How does a small protein hold a surface that offers so many different things at once? One part of this site is small and greasy, with Ala26, Ala29, Ala30, Ala90 and Ile93. Beside it lie aromatic rings and a proline (His19, Tyr60, Pro96, Tyr97), two acids (Glu86, Glu98) and backbone groups that can hydrogen-bond. A binder has to fill the greasy part without crowding it, and still satisfy the polar groups around it.

The target is NIF3, the NGG1p interacting factor, from Pseudomonadota; the chain shown may be one domain of it. The binder is a 66-residue miniprotein that meets the site with two helices. Everything below is an in silico prediction, with outcomes read from a model's interface score; neither structures nor binding have been measured.

Target sequence: MGKNETSRYQVVCYVPESHTESVKQAMFAAGAGQFNGYSHCCWQTRGTAQFMPDESANPYIGHQHERSQLTEIKLEIYCDRHCLAEVVQAMKISHPYEVPAFGVFAMVEVD

Starting design: GSMSKSEYRRKLKYIKRSARNARRKLKKAKKRRGGKRSKRIIKIVKNINKKYSKQDLRQLEKARRQ

Here is the predicted structure of the unmutated complex.
Amino acid sequence: MGKNETSRYQVVCYVPESHTESVKQAMFAAGAGQFNGYSHCCWQTRGTAQFMPDESANPYIGHQHERSQLTEIKLEIYCDRHCLAEVVQAMKISHPYEVPAFGVFAMVEVD
Amino acid sequence: GSMSKSEYRRKLKYIKRSARNARRKLKKAKKRRGGKRSKRIIKIVKNINKKYSKQDLRQLEKARRQ
Repeated sequence: MGKNETSRYQVVCYVPESHTESVKQAMFAAGAGQFNGYSHCCWQTRGTAQFMPDESANPYIGHQHERSQLTEIKLEIYCDRHCLAEVVQAMKISHPYEVPAFGVFAMVEVD
Repeated sequence: GSMSKSEYRRKLKYIKRSARNARRKLKKAKKRRGGKRSKRIIKIVKNINKKYSKQDLRQLEKARRQ
């Protein structure tokens, strides 16, 4: 019998400014951002993303072997376990990149 | 605004590539087995993508003008 004490997750993704609103709306529609009687709950932070494509990359932005920088929004949105799969799918489909940068973090419940 | 021709072309290319990526991911998602809730969410996200893509194009054309 497995124990599943994690009931909520924080989904973190990095989105160009152009698509921040559409990604948020897609994630909310899938059930994210609902907490204690509030809906559309989200933290977002404007920041600088950087990367350096290697020889195998087909760079969306920039050139192979050159450091690239761009402004992106870091989205942090809570969701319950039961909607996690749909929330991540909605984020991916609405994201402008083919393979978006994201992470999912289990939340430890505390009193 | 005062957008250059090269900036306009670059932003337009980005919008079109983003839409193409979304269509590919929608097709892949529709091929996977899922329940009624998953199918409904995929349809809603398709409509969201369409709405915001149209807004992006309108804003790009507005910024192109002075």

This starting design is the first parent. Each variant is compared with the current parent and replaces it only if it scores better.

### S18P, R37G and D56N

What happens when helix 1 takes a proline at position 18, while helix 2 takes a glycine at 37 and an asparagine at 56? Predicted affinity is lower, and the parent stays. In the parent, Ser18 hydrogen-bonds to the target's Tyr60 and touches Pro96; Pro18 rests on Ser94 and Pro96 instead. Arg37 had a salt bridge with the target's Glu86 and a hydrogen bond to the backbone of Ala30, and Gly37 keeps neither. Asn56 gains a hydrogen bond to the backbone of the target's Ser18. Proline's side chain cannot hydrogen-bond, which may be part of the cost, but three mutations arrive together.

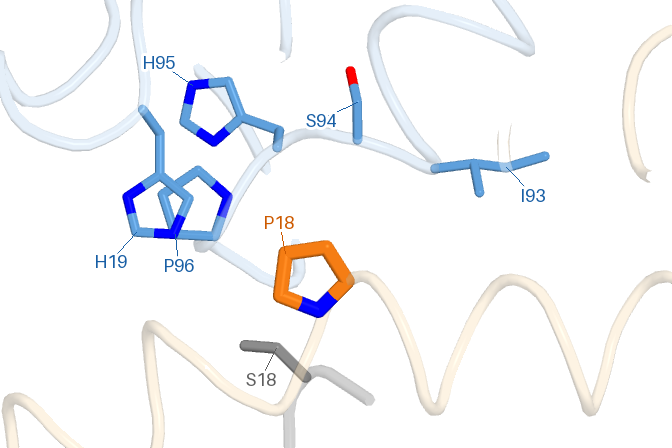
S18P, with the earlier binder laid onto the new pose: old side chain gray, new one orange, and target residues His19, Ile93, Ser94, His95 and Pro96 blue. Dashes in these pictures mark polar contacts in a single prediction; the description keeps to bonds found in a majority of the models.

### S18I and V45Y

Can the binder carry more bulk on both helices, isoleucine at 18 and tyrosine at 45? The variant is far inferior by the score, so the parent is kept. Val45, on helix 2, lies against the target's Ala26, Ala90 and Ile93, while Ser18 has the contacts already described. The variant's pose is too uncertain to show what replaces them. Tyrosine is much larger than valine, and perhaps it does not fit among those small residues.

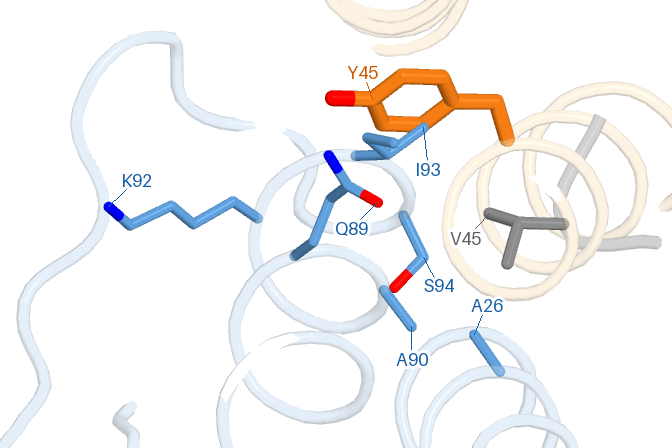
V45Y laid onto the parent's pose, with target residues Ala26, Gln89, Ala90, Lys92, Ile93 and Ser94.

### Y14I, R17Y and I41M

Suppose helix 1 gives up a tyrosine at 14 and gains one at 17, as helix 2 swaps isoleucine for methionine at 41. Does the interface hold? The calculation strongly disfavors it, and the parent remains. Tyr14 hydrogen-bonds to the target's Ser18 and packs against His19 and Tyr60; Ile14 only grazes Tyr60. Arg17 leaves Tyr60, and Tyr17 makes just slight contact near Pro96, Tyr97 and Glu98. Met41 keeps the target's Ala30 and Glu86 and adds Gln89 and Ala90, yet the variant still falls. Isoleucine has no aromatic ring to offer His19 and Tyr60, a plausible part of the loss.

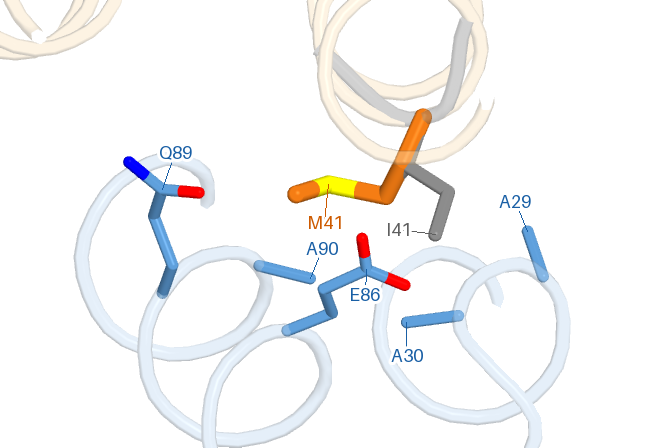
I41M, with target residues Ala29, Ala30, Glu86, Gln89 and Ala90.

### S18W and K25I

What if two polar residues of helix 1 become hydrophobic, tryptophan at 18 and isoleucine at 25? Predicted affinity drops sharply, and the parent stands. Lys25 is a busy residue: its side chain hydrogen-bonds to the backbone of the target's Lys92, His95 and Tyr97, and it also packs on Lys92 and Ile93. No reliable pose emerges for the variant, so its contacts cannot be read. Isoleucine has no group to make those hydrogen bonds, which probably hurts, though Trp18 may hurt too.

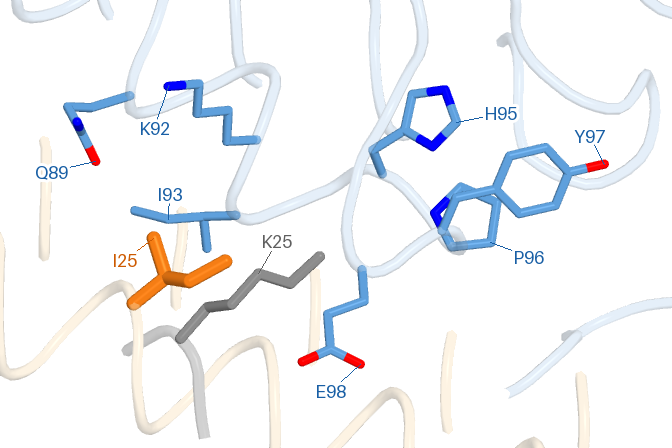
K25I, with target residues Gln89, Lys92, Ile93, His95, Pro96, Tyr97 and Glu98.

### Y14F, I44A and D56N

Does position 14 need its hydroxyl? This variant tests phenylalanine there, with alanine at 44 and asparagine at 56 on helix 2. Predicted affinity is higher, so all three mutations are carried forward in a new parent. Phe14 gives up the hydrogen bond to the target's Ser18 and the contact with Tyr60, but packs on Pro16, His19, Pro96 and Tyr97. Asn56 hydrogen-bonds to the backbone of Ser18, where Asp56 had only a glancing contact. Position 44 lightly touches the target's Ala29 before and after. A ring without a hydroxyl seems to suit this proline-rich, aromatic corner, but the gain cannot be divided among the three.

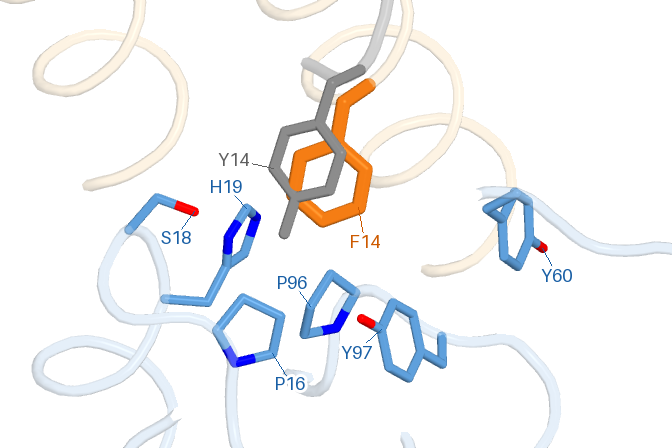
Y14F, with target residues Pro16, Ser18, His19, Tyr60, Pro96 and Tyr97.

### N21R, A44V and N56P

Could an added positive charge at 21 help, alongside valine at 44 and proline at 56? The variant is far inferior by the score, and the parent is unchanged. Yet Arg21 looks good in isolation: it keeps Asn21's hydrogen bond to the backbone of the target's Pro96 and adds a salt bridge with Glu98. Val44 still only brushes Ala29. Pro56 touches the target's Ser18 and His19 but loses the hydrogen bond to Ser18, as proline's side chain has nothing to make it with; that may contribute. Elsewhere, Arg37 and Asn49 lose their hydrogen bonds to the backbone of Ala30 and Ile93.

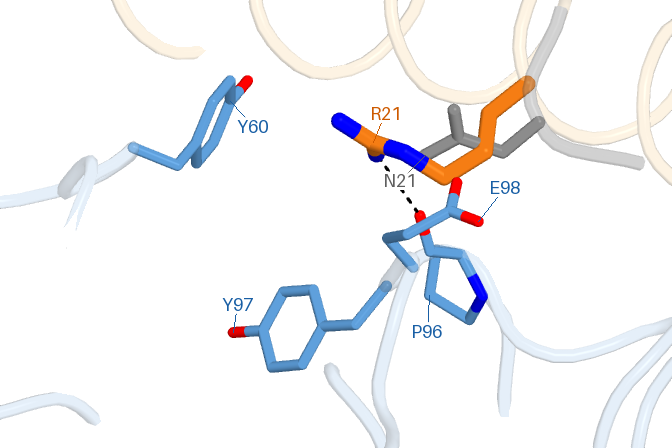
N21R, with target residues Tyr60, Pro96, Tyr97 and Glu98.

### A22K, K25I and Y52L

If a lysine appears at 22, can the one at 25 become isoleucine, with leucine replacing tyrosine at 52? The calculation strongly disfavors this, and the parent is retained. Ala22 barely reaches the target's Ile93, Lys25 makes its three backbone hydrogen bonds, and Tyr52, on helix 2, covers Glu21, Ser22 and Gln25. The variant's pose is not trustworthy enough to trace what follows. As before, isoleucine cannot replace lysine's hydrogen bonds, a likely but unisolated cause.

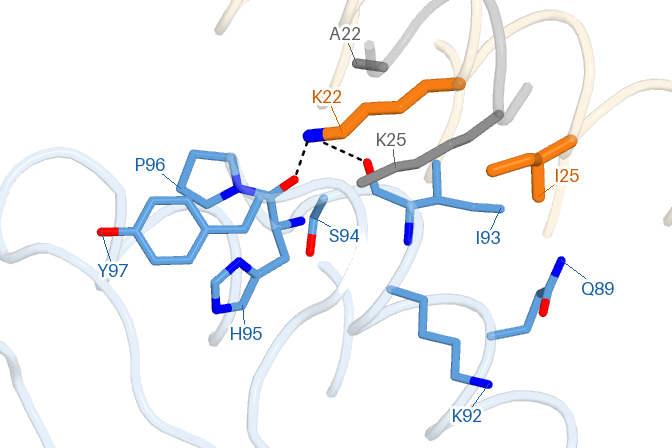
K25I and A22K, with target residues Gln89, Lys92, Ile93, Ser94, His95, Pro96 and Tyr97.

### F14I, A29Y and Y52Q

Can a new aromatic residue at 29 make up for isoleucine at 14 and glutamine at 52? Predicted affinity is much lower, and the parent holds its place. Ile14 packs only on the target's Tyr60, losing Pro16, His19, Pro96 and Tyr97. Tyr29 does pack on Gln89 and Ile93, which Ala29 merely brushed. Gln52 hydrogen-bonds to Ser22 and to the backbone of Ser18, but leaves Glu21 and Gln25. The hydrogen bonds of Asn21 to Pro96 and of Asn56 to Ser18 vanish. Losing the aromatic ring at 14 is one plausible reason; the new contacts do not compensate.

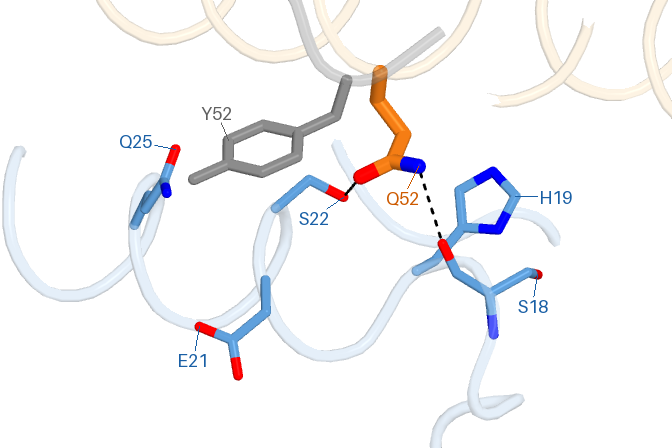
Y52Q, with target residues Ser18, His19, Glu21, Ser22 and Gln25.

### N21S and R37Y

Are Asn21 and Arg37 essential, or will serine and tyrosine serve? Predicted affinity is essentially unchanged, so the parent stays and neither mutation is carried forward. Ser21 trades the hydrogen bond to the backbone of the target's Pro96 for one to Glu98. Tyr37 gives up the salt bridge with Glu86 and the hydrogen bond to Ala30, but packs on Ala85, Glu86 and Gln89. The binder's backbone at Ser38 also gains a hydrogen bond to Glu86. New contacts appear to offset the lost ones.

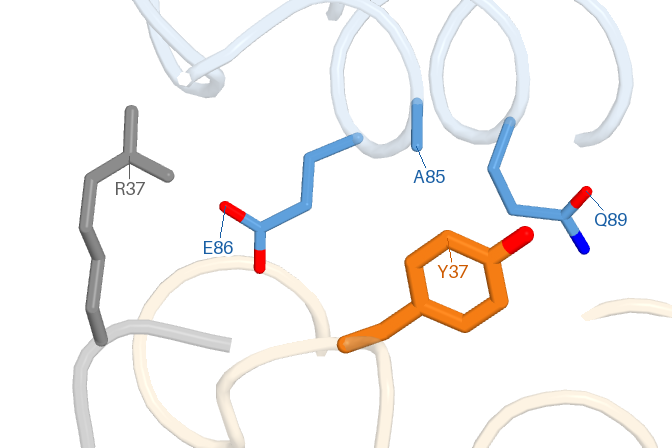
R37Y, with the earlier binder laid onto the new pose and target residues Ala85, Glu86 and Gln89.

### I41T and N56S

How much side chain do positions 41 and 56 of helix 2 need? This variant trims them to threonine and serine. It is inferior by the score, and the parent continues. Ile41 packs on the target's Ala30 and Glu86; Thr41 keeps only Ala30. Ser56 finds no lasting contact, so the hydrogen bond to the backbone of the target's Ser18 goes. Serine is shorter than asparagine and may simply not reach.

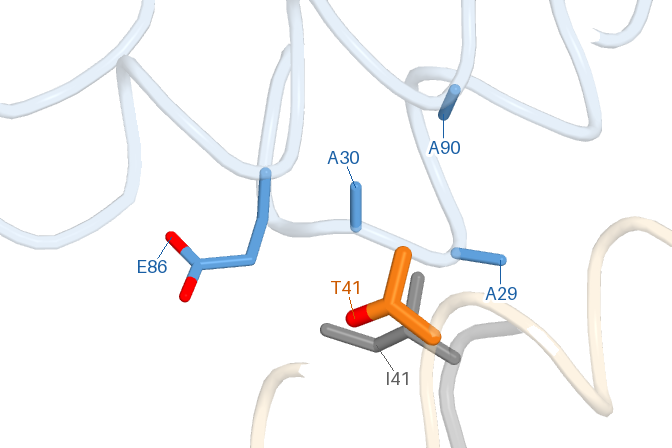
I41T, with target residues Ala29, Ala30, Glu86 and Ala90.

### R17K and S18G

What do lysine at 17 and glycine at 18 do to helix 1? Very little: predicted affinity stays level, and the parent is kept without them. Lys17 still packs on the target's Tyr60 and adds a hydrogen bond to the backbone of Pro59. Gly18 loses Ser18's contact with Pro96, but its own backbone hydrogen-bonds to Tyr60. Phe14 shifts too, touching Ile61 rather than Pro96. Lysine preserves arginine's positive charge, which may help explain the small effect.

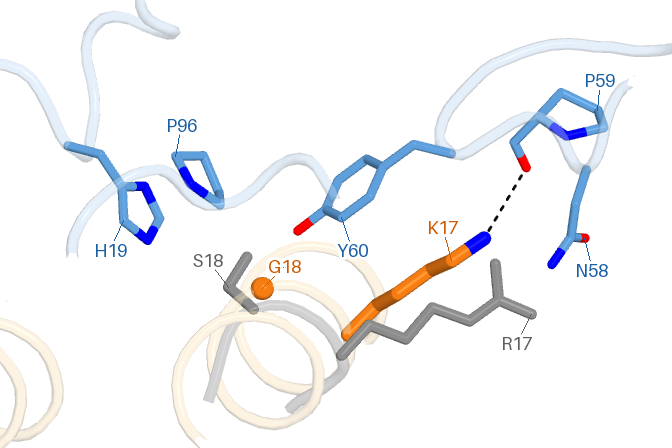
R17K and S18G, with target residues His19, Asn58, Pro59, Tyr60 and Pro96.

### F14A, K25S and I48Q

Can three contact residues shrink or turn polar together, as alanine at 14, serine at 25 and glutamine at 48? Predicted affinity decreases greatly, and the parent survives. Phe14 and Lys25 have the contacts seen earlier, and Ile48, on helix 2, packs on the target's Ser22 and Gln25. The model settles on no dependable pose for the variant. Serine is short and uncharged, a poor stand-in for lysine, but any of the three could be responsible.

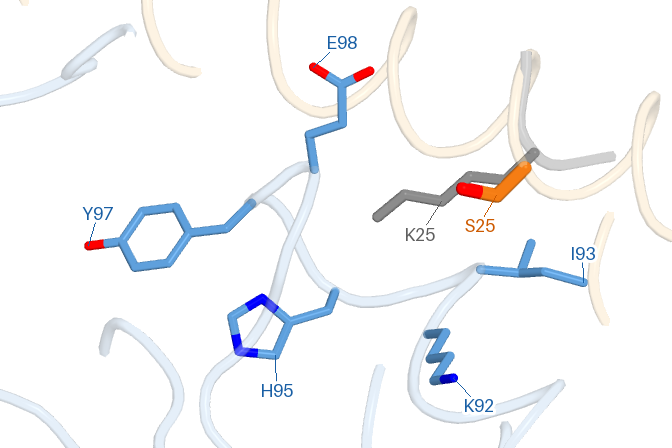
K25S laid onto the parent's pose, with target residues Lys92, Ile93, His95, Tyr97 and Glu98.

### I41S and N49G

What if helix 2 has serine at 41 and glycine at 49? The variant is strongly disfavored by the calculation, leaving the parent in place. Ile41 sits on the target's Ala30 and Glu86, while Asn49 packs on Ser94 and hydrogen-bonds to the backbone of Ile93. The variant's own contacts remain unknown, for lack of a convincing pose. Serine is smaller and more polar than isoleucine, so it probably covers Ala30 less well.

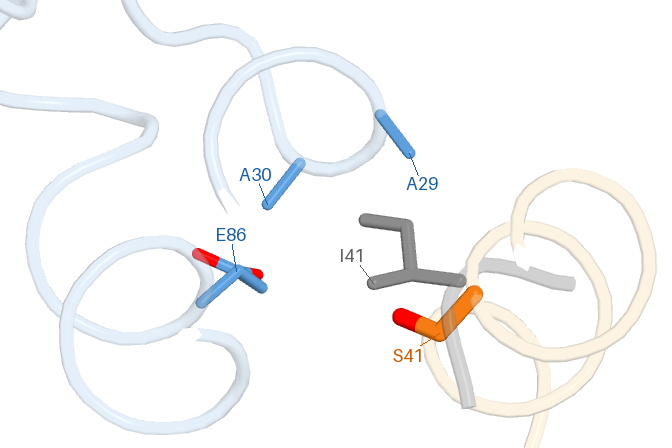
I41S laid onto the parent's pose, with target residues Ala29, Ala30 and Glu86.

### A22Q and V45I

Could position 22 do more with glutamine, and position 45 with one more carbon, as isoleucine? Predicted affinity increases, and both mutations pass into a new parent. Gln22 packs on the target's Ser94 and hydrogen-bonds to its backbone, whereas Ala22 hardly touched Ile93. Ile45 keeps Ala90 and Ile93 but leaves Ala26. Asn49's hydrogen bond to Ile93 is lost, though it still packs on Ser94. Glutamine's longer, polar side chain can make a bond that alanine cannot, a likely benefit, though the pair was not separated.

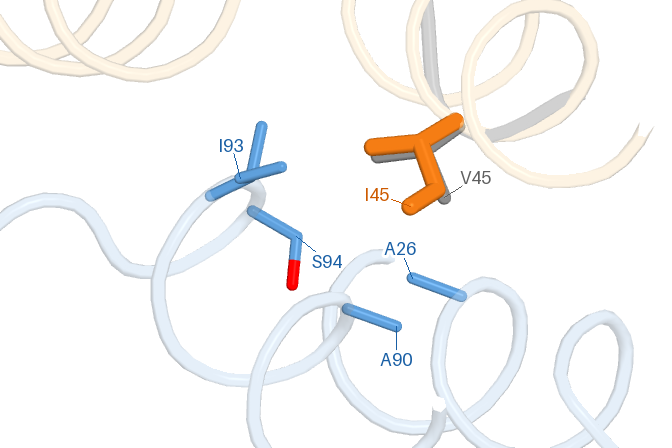
V45I, with target residues Ala26, Ala90, Ile93 and Ser94.

### I45D, I48L and N49R

Will this stretch of helix 2 accept charge, aspartate at 45 and arginine at 49, with leucine at 48? The variant is far inferior by the score, and the parent stays. Ile45 packs on the target's Ala90 and Ile93, Ile48 on Ser22 and Gln25, and Asn49 on Ser94. Where the new side chains go is unclear, as the pose is unreliable. A negative charge beside Ala90 and Ile93 is probably unwelcome.

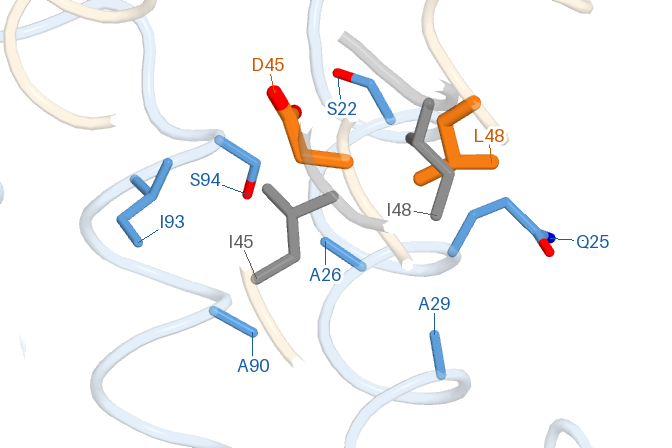
I48L and I45D laid onto the parent's pose, with target residues Ser22, Gln25, Ala26, Ala29, Ala90, Ile93 and Ser94.

### N21K, A29F and I48V

Now lysine goes in at 21, phenylalanine at 29 and valine at 48. Is there room? Predicted affinity is far lower, and the parent is unmoved. Asn21 hydrogen-bonds to the backbone of the target's Pro96 and packs on Glu98, Ala29 lightly touches Gln89 and Ile93, and Ile48 packs on Ser22 and Gln25. Again the pose is too doubtful to interpret. Phenylalanine is far larger than alanine and may crowd the site, but the other two mutations are not cleared.

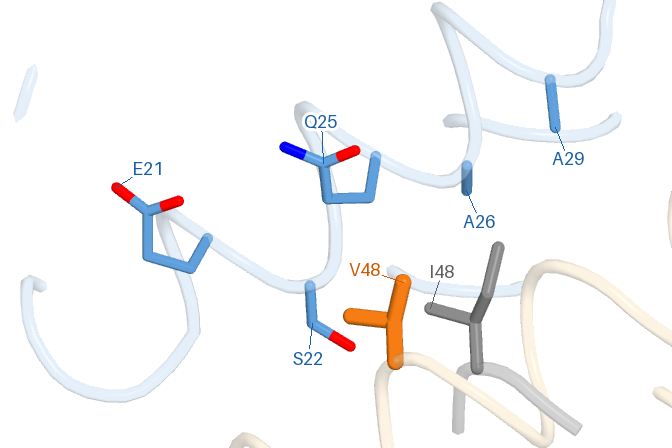
I48V, with target residues Glu21, Ser22, Gln25, Ala26 and Ala29.

### Q22L, R37T and N49L

Can greasy contact replace polar contact, with leucine at 22 and 49 and threonine at 37? The calculation strongly disfavors it, and the parent remains. Leu22 packs on the target's Ser94 and His95 but loses the hydrogen bond to the backbone of Ser94. Thr37 has only light contacts in place of the salt bridge with Glu86 and the hydrogen bond to Ala30. Leu49 still packs on Ser94. Leucine's inability to hydrogen-bond at 22 may matter, though the contacts alone hardly explain so large a fall.

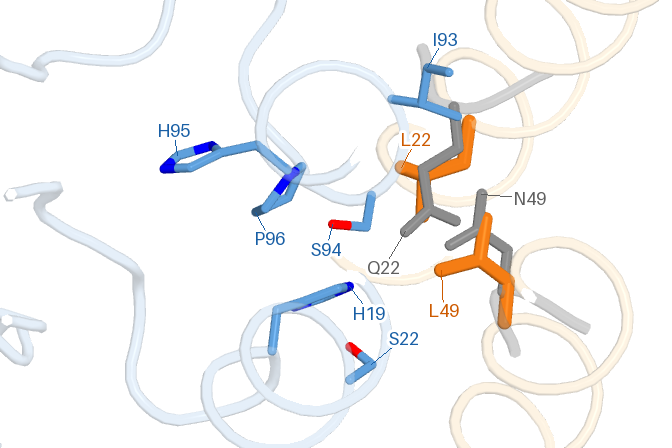
Q22L and N49L, with target residues His19, Ser22, Ile93, Ser94, His95 and Pro96.

### R24H and N56A

Does histidine at 24 do arginine's job, with alanine at 56? Predicted affinity is lower, and the parent is kept. Arg24, on helix 1, forms a salt bridge with the target's Glu98; His24 only skims it. Ala56 makes no steady contact, so the hydrogen bond to the backbone of Ser18 disappears. Asn49 regains its hydrogen bond to Ile93, without rescuing the variant. Histidine is mostly uncharged near neutral pH, so it is probably a weaker partner for Glu98.

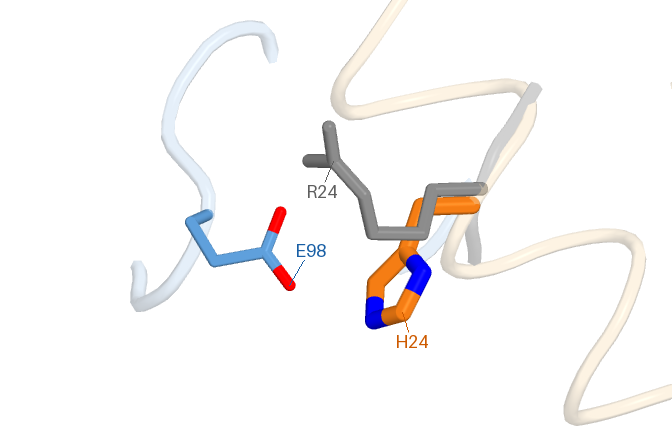
R24H, with target residue Glu98.

### What this target wants from a binder

The best design is therefore the parent that carries Y14F, A22Q, I44A, V45I and D56N. Its predicted affinity is far higher than the starting design's.

Final design: GSMSKSEYRRKLKFIKRSARNQRRKLKKAKKRRGGKRSKRIIKAIKNINKKYSKQNLRQLEKARRQ

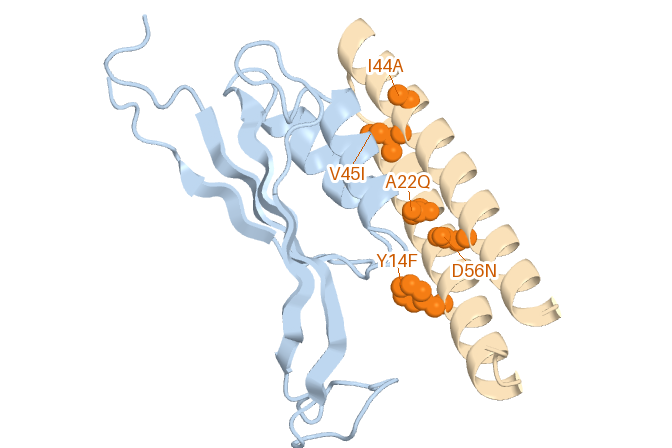
The whole final complex, target pale blue and binder pale orange, with the side chains that differ from the start as orange spheres.

So what do the predictions favor? On helix 1, an aromatic residue at 14, best as phenylalanine, against the target's Pro16, His19, Pro96 and Tyr97; isoleucine and alanine appear only in variants that fall far. Lysine belongs at 25, where its side chain reaches three backbone positions; isoleucine and serine fare badly in every combination. Arginine at 24 suits Glu98, and glutamine at 22 suits Ser94.

On helix 2, the predictions favor isoleucine at 41, 45 and 48, facing small or mixed surface. At 45, tyrosine and aspartate both accompany large losses. Asparagine at 56 is worth keeping for the backbone of the target's Ser18: proline, serine and alanine all lose that bond, in variants that score worse. Tyr52 and Asn49 are also best left alone, though their replacements were never tested singly.

Some positions look more forgiving. Serine at 21 with tyrosine at 37, or lysine at 17 with glycine at 18, leaves the prediction about level. Large residues at 18 or 29 are best avoided, with the caution that they always came with other mutations. And a new contact is not a gain in itself: Arg21, Tyr29 and Met41 all add contacts in variants that do far worse.